# Fitting an antibody to the loops of a cupredoxin-like domain

A surface that mixes proline and phenylalanine rings with acidic side chains poses a double problem: a partner must cover the nonpolar rings while satisfying nearby charges and backbone groups. Here that surface belonged to an EfeO-type cupredoxin-like domain-containing protein from Burkholderiales, and the partner was an antibody Fv. All structures and binding effects were model predictions, so experiments might show otherwise.

Target sequence: MRTRPIALLLTFGLLLAGPVQTVNAGPASHTVTIDGTQYAPQELTIKAGDTVVWVNQDPFPHTVTARTGGFDSKSIAAGKSWKYKATKRGNFPYVCSFHPTMKGTLRVQ

Starting antibody: VH: EVQLVQSGAEVKKPGESLKISCKGSGYNFSEYTIAWVRQMPGKGLEWMGMIILVIDRIRYSPSFQGQVTISADKSITTAYLQWSSLKASDTAMYYCARLAFDADTFSAYWGQGTLVTVSS VL: DIVMTQTPLSSPVTLGQPASISCRSSQSLLNLFGQSSLSWLQQRPGQPPRLLIYKATNRFSGVPDRFSGSGAGTDFTLKISRVEAEDVGVYYCMQTYPLPLTFGGGTKVEIK

Folding the sequences together gives this model.
Amino acid sequence: MRTRPIALLLTFGLLLAGPVQTVNAGPASHTVTIDGTQYAPQELTIKAGDTVVWVNQDPFPHTVTARTGGFDSKSIAAGKSWKYKATKRGNFPYVCSFHPTMKGTLRVQ
Amino acid sequence: EVQLVQSGAEVKKPGESLKISCKGSGYNFSEYTIAWVRQMPGKGLEWMGMIILVIDRIRYSPSFQGQVTISADKSITTAYLQWSSLKASDTAMYYCARLAFDADTFSAYWGQGTLVTVSS
Amino acid sequence: DIVMTQTPLSSPVTLGQPASISCRSSQSLLNLFGQSSLSWLQQRPGQPPRLLIYKATNRFSGVPDRFSGSGAGTDFTLKISRVEAEDVGVYYCMQTYPLPLTFGGGTKVEIK
Repeated sequence: MRTRPIALLLTFGLLLAGPVQTVNAGPASHTVTIDGTQYAPQELTIKAGDTVVWVNQDPFPHTVTARTGGFDSKSIAAGKSWKYKATKRGNFPYVCSFHPTMKGTLRVQ
Repeated sequence: EVQLVQSGAEVKKPGESLKISCKGSGYNFSEYTIAWVRQMPGKGLEWMGMIILVIDRIRYSPSFQGQVTISADKSITTAYLQWSSLKASDTAMYYCARLAFDADTFSAYWGQGTLVTVSS
Repeated sequence: DIVMTQTPLSSPVTLGQPASISCRSSQSLLNLFGQSSLSWLQQRPGQPPRLLIYKATNRFSGVPDRFSGSGAGTDFTLKISRVEAEDVGVYYCMQTYPLPLTFGGGTKVEIK
């Protein structure tokens, strides 16, 4: 899991006349590995604005296709990746359209 | 033209080691998969395993896991199949095949085969 | 592992007549795009295998149009519309997903 130092800039200045300093965590990047015909991690929770990269480490093409619509990577060839910036909050179950027993869930908070 | 050229026939005794080769040409070797397939005398085809060169991964059939070693040398565009200790039951024809698993297609190109004979 | 069952074991045919070879998988090979991960190979006497058909119905490059594949899911057929002398050999079906890759037992086509 890659951890990034996050500079957080939020304004909470409600109490004192002095400058309000907020620390805002910048957008994070998360990696999901496709290997052995599964997504790892199978369930991923992220914040809105974060990026997810699916990296295909299988010899077969795979997709990342939301069951409810909202994202569809199309074919991700062996050794390739797909990046997705998640902007809508919600729970997004997804599958591989080539191999529909492969299932994952993206939770965006 | 895609070509796979395998090393020549081998006659061996039980317990000896062996490494046979499959040289690819006419394509970008590192972008494809090389599978090894056994055909015992008078029998059908058996997938032994493959090396997925684009991701540097090796996958074995459960029946061959621990029985052989698959490897490759990208600098000379060559894949290998290797035994540390041959058995008489390893007598067979061995094929390499270049495979591609694409969204809309599948392709396979085959080497000429290497006959391995293991007898006392 | 997916078991691939071919029938018949032997198909003697008269030159110029059709041949039909069946392959059944123990599990569905179908995906959500309607494709089936099934290939047909030809092995002429003394030669390596040669890809004929991929994804159940698609002829591979350079394969004559007398070869056709049909079926989906678990039941597949290879047809040779008019058998020629060069078509003598053993034909295998092969499933190409999932691992391990598995083959049918083979069907020998021969001239009677």

Numbering is sequential along each chain. Antibody residues are marked HC (heavy chain) or LC (light chain); unmarked residues are the target's. Each round mutated the incumbent, the best design so far.

## Round 1

HC M50F, I55H and F101M replaced side chains resting on Pro59, Gln57/Asp58 and Phe60, respectively. The set was predicted to weaken binding. HC His55 hydrogen-bonded to the Asn56 backbone, but HC Met101 left Phe60, and losing that aromatic pairing probably outweighed the bond.

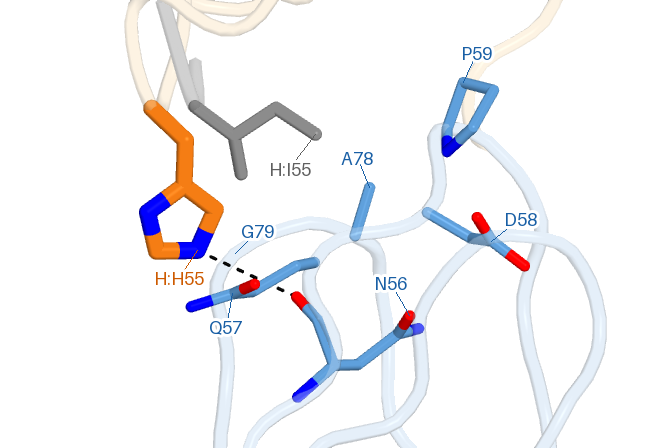
HC I55H near Asn56, Gln57 and Asp58, with the old side chain gray, the new orange and target residues blue. These views use one predicted model apiece and draw its polar contacts as dashes; a bond that most other predictions lack is treated as absent in the text.

## Round 2

HC R59H accompanied LC F33Y and Q35W. HC Arg59 had grazed Asp58 and Pro59, LC Phe33 had covered Ser97 and Phe98, and LC Gln35 had brushed Phe98. Predicted binding weakened. HC His59 hydrogen-bonded to the Gln57 backbone and LC Tyr33 kept both contacts, but LC Trp35 found no steady partner, perhaps adding useless bulk.

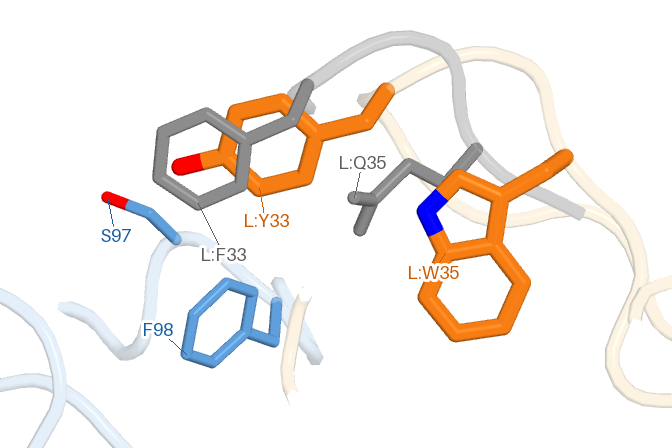
LC F33Y and Q35W with Ser97 and Phe98.

## Round 3

HC I55N altered the contact with Gln57 and Asp58, while HC R59L removed a charge bordering Asp58 and Pro59. Binding was predicted to stay about level, and the incumbent remained. HC Leu59 settled against Pro59, possibly offsetting the looser fit of HC Asn55.

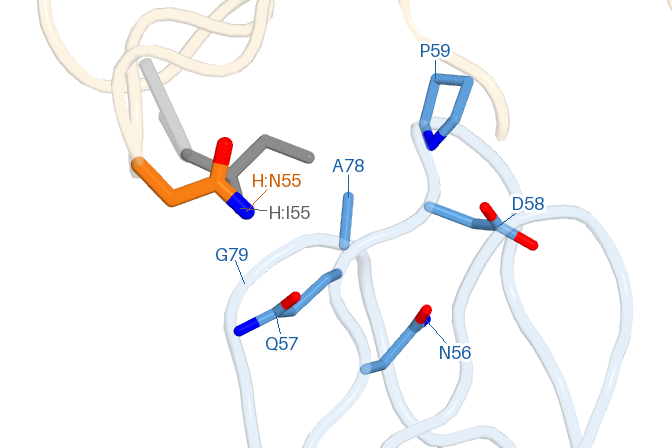
HC I55N near Asn56, Gln57 and Gly79.

## Round 4

HC D102E and A103V changed residues skirting Pro61 and touching Phe98, respectively; LC L32I changed a leucine lying against Ser97 and Pro100. Together they were predicted to weaken binding. Although HC Val103 added Pro61, LC Ile32 lost the leucine's backbone hydrogen bond with Ser97, perhaps because branching near the main chain disturbed its alignment.

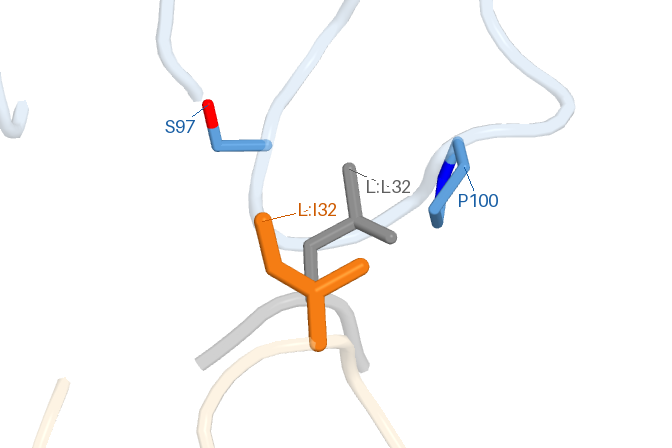
LC L32I beside Ser97 and Pro100.

## Round 5

LC F33W enlarged the ring on Ser97 and Phe98, and LC L99G removed a side chain from Phe60. Predicted binding hardly moved, so neither was kept. Two light-chain contacts with Phe60 vanished, but a new salt bridge from HC Arg59 to Asp35 may have compensated.

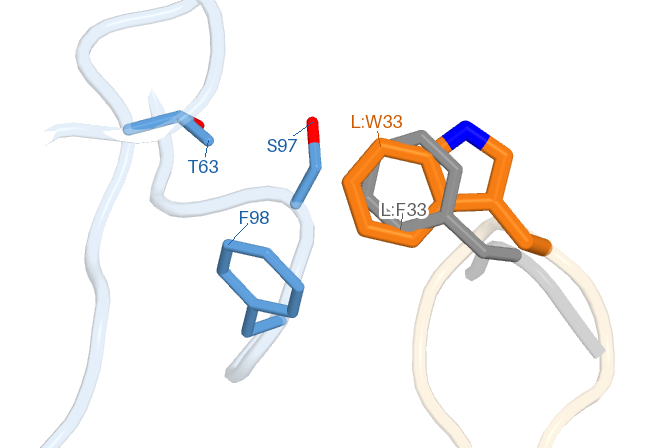
LC F33W near Thr63, Ser97 and Phe98.

## Round 6

HC R57H, HC F101Y and LC L32K replaced, in turn, the salt-bridge partner of Asp35, the ring on Phe60 and the leucine bonded to Ser97. They were predicted to weaken binding sharply. No reliable pose emerged, although mostly neutral histidine would probably serve Asp35 poorly.

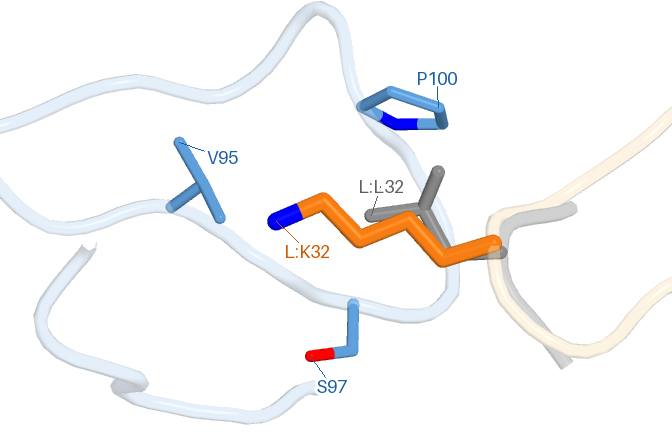
LC L32K with Val95, Ser97 and Pro100.

## Round 7

HC F101Y and LC L32K returned with LC F33M, at positions facing Phe60, Ser97/Pro100 and Ser97/Phe98. The combination was predicted to weaken binding. Their contacts all survived, leaving the decline unexplained. Its smaller size than in round 6 hinted that the charge at HC 57 mattered.

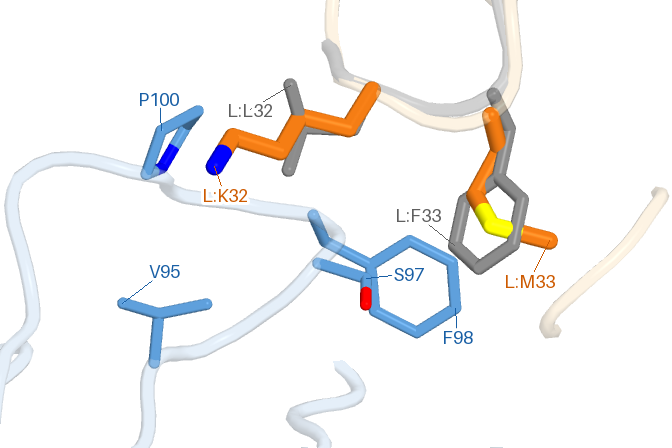
LC L32K and F33M near Ser97, Phe98 and Pro100.

## Round 8

HC I55H, HC D102Y and LC N31E changed residues that met Gln57/Asp58, grazed Pro61 and leaned on Phe98, respectively. Modelled binding weakened greatly. HC His55 hydrogen-bonded to the Gln57 backbone, but LC Glu31 scarcely reached Phe98, suggesting that a long acidic side chain fitted badly there.

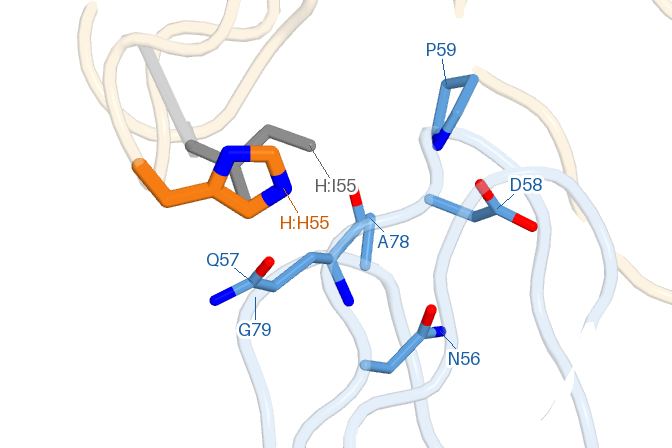
HC I55H beside Gln57, Asp58 and Gly79.

## Round 9

HC D102W, at the edge of Pro61, joined LC N31H, at Phe98, and LC Y97H, where tyrosine had spanned Thr37, Phe60 and His99. A large weakening of binding was predicted. Without a trustworthy pose, loss of the tyrosine's broad coverage was only one possible cause.

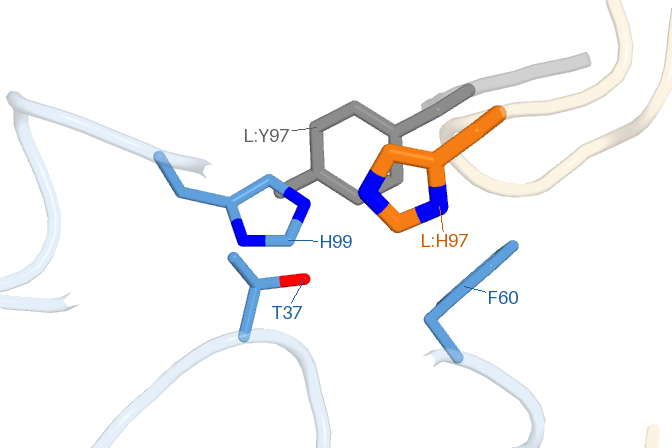
LC Y97H with Thr37, Phe60 and His99.

## Round 10

HC F101L and LC F33M exchanged the rings on Phe60 and Ser97/Phe98 for aliphatic chains, while LC L32I revisited the Ser97 backbone partner. These mutations were predicted to weaken binding severely. The pose was uncertain; removing two aromatic contacts may have compounded the backbone problem of round 4.

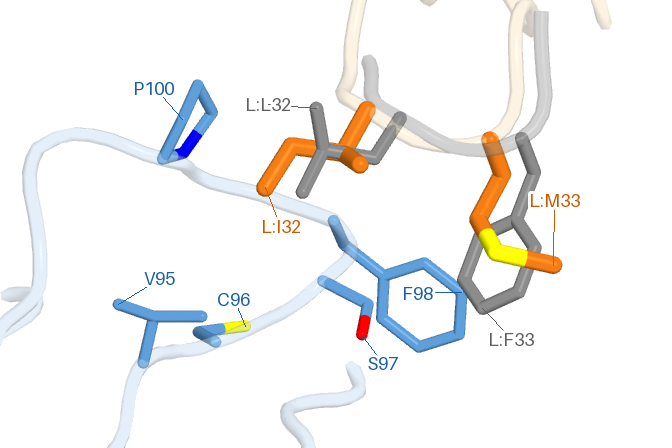
LC L32I and F33M with Ser97, Phe98 and Pro100.

## Round 11

HC R57K swapped the cation paired with Asp35, and LC N31D turned the amide against Phe98 into an acid. The pair was predicted to strengthen binding and entered the incumbent. HC Lys57 kept the salt bridge, and LC Asp31, shorter than glutamate, stayed on Phe98. HC Arg59 also engaged Asp35, which may have helped, though that bridge had appeared in rounds 4 and 5 without a net gain.

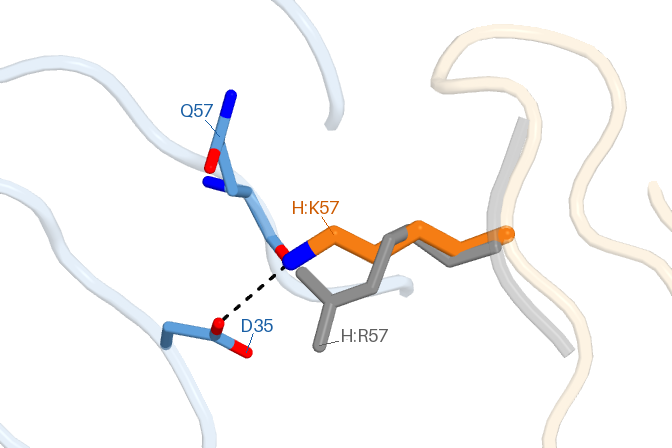
HC R57K near Asp35 and Gln57.

## Round 12

HC T33I changed a residue with no steady contact, HC F101W the ring now on Pro59 and Phe60, and HC A103P the alanine on Phe98. The trio was predicted to weaken binding. HC Ile33 reached Pro59 and the other two kept their partners, while HC Ile55 left Asp58. These shifts offered no clear explanation.

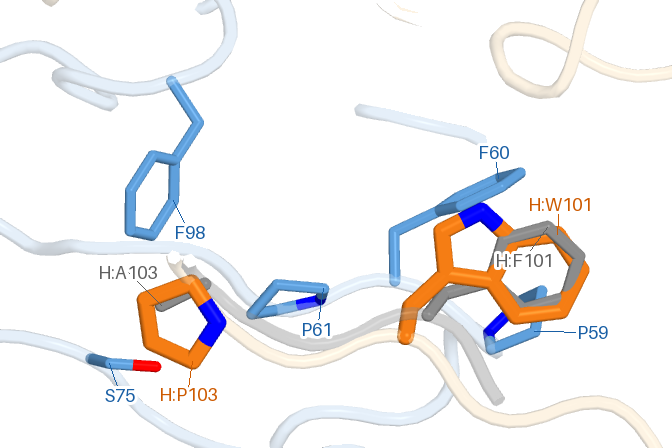
HC F101W and A103P near Pro59, Phe60 and Phe98.

## Round 13

HC M50Y, HC F101M and LC F33L altered the cover over Pro59, Pro59/Phe60 and Ser97/Phe98, respectively. Binding was predicted to weaken. HC Met101 abandoned Phe60, as in round 1, and LC Leu33 lost Ser97, suggesting that both sites preferred broad rings.

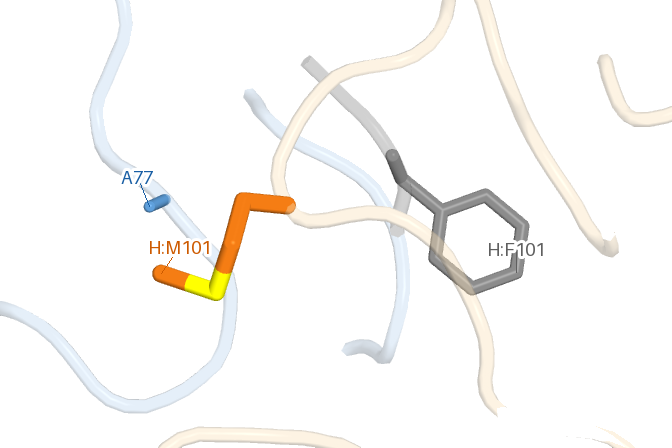
HC F101M near Ala77, with the old binder laid onto the new pose.

## Round 14

HC T33I and F101W came with LC P98Q. Of the old residues, only HC Phe101 had steady contacts, with Pro59 and Phe60. This set was predicted to strengthen binding greatly and was carried forward.

HC Ile33 met Pro59, HC Trp101 stretched across Pro59, Phe60 and Pro61, and LC Gln98 brushed Thr37 and Phe60. LC Tyr97 traded those two partners for a backbone hydrogen bond to His99. Compared with round 12, this design lacked prolines at LC 98 and HC 103, so freer loops may have allowed the fit.

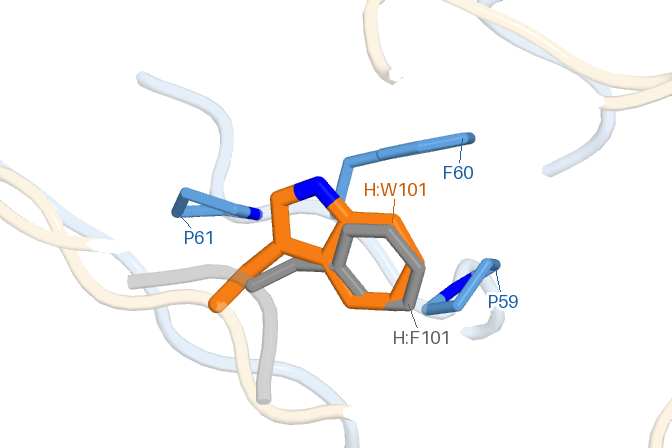
HC F101W against Pro59, Phe60 and Pro61.

## Round 15

HC D102T and LC T96V changed residues at the fringes of Pro61 and Phe60, while HC A103P again addressed Phe98. Predicted binding strengthened, and all three joined the incumbent. Contacts were unchanged; lower polarity beside the rings possibly made shedding water easier. Proline at HC 103 was evidently tolerated in this setting.

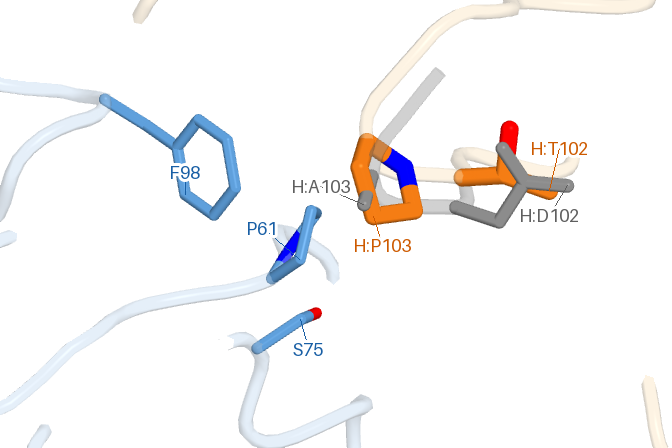
HC A103P and D102T near Pro61, Ser75 and Phe98.

## Round 16

LC D31W enlarged the residue on Phe98, and LC Q98A trimmed the one skimming Thr37 and Phe60. The two were predicted to weaken binding. LC Trp31 touched Phe98 while LC Phe33 lost it, suggesting that the indole crowded its neighbor.

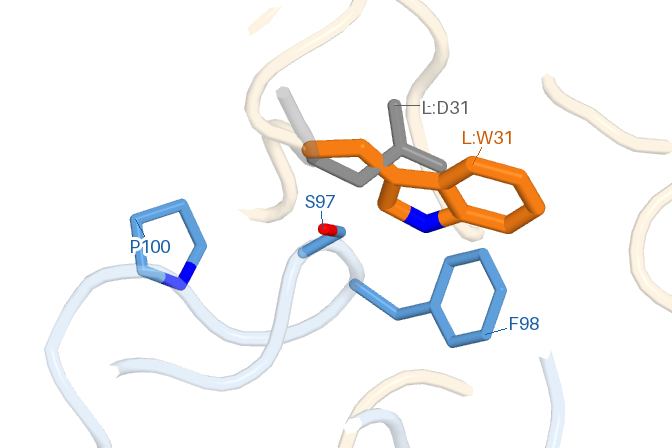
LC D31W near Ser97, Phe98 and Pro100.

## What the predictions favored

The best design came from round 15 and was predicted to bind far more strongly than the start, with a confidently modelled interface. It carried HC T33I, R57K, F101W, D102T and A103P, and LC N31D, T96V and P98Q.

Final antibody: VH: EVQLVQSGAEVKKPGESLKISCKGSGYNFSEYIIAWVRQMPGKGLEWMGMIILVIDKIRYSPSFQGQVTISADKSITTAYLQWSSLKASDTAMYYCARLAWTPDTFSAYWGQGTLVTVSS VL: DIVMTQTPLSSPVTLGQPASISCRSSQSLLDLFGQSSLSWLQQRPGQPPRLLIYKATNRFSGVPDRFSGSGAGTDFTLKISRVEAEDVGVYYCMQVYQLPLTFGGGTKVEIK

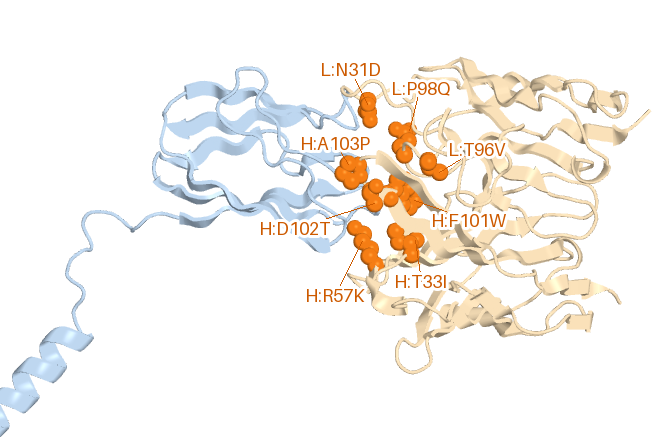
The final complex, with the target pale blue, the antibody pale orange and mutated side chains as orange spheres.

Because mutations came in groups, individual preferences remained inferences. Over Pro59, Phe60 and Pro61, the predictions favored tryptophan at HC 101, supported by aliphatic side chains at HC 33, 50 and 52 and LC 99 and 101. Asp35 called for cations at HC 57 and 59, the latter also pairing with Asp58.

Around Phe98, they favored compact residues at LC 31 and HC 103 and an aromatic ring at LC 33. LC Leu32 and LC Tyr97 supplied backbone hydrogen bonds to Ser97 and His99, the second appearing when glutamine occupied LC 98. The choices to avoid, each seen only in designs with weaker predicted binding, were methionine or leucine at HC 101, histidine at HC 55 or 57, isoleucine at LC 32, and long or bulky side chains at LC 31.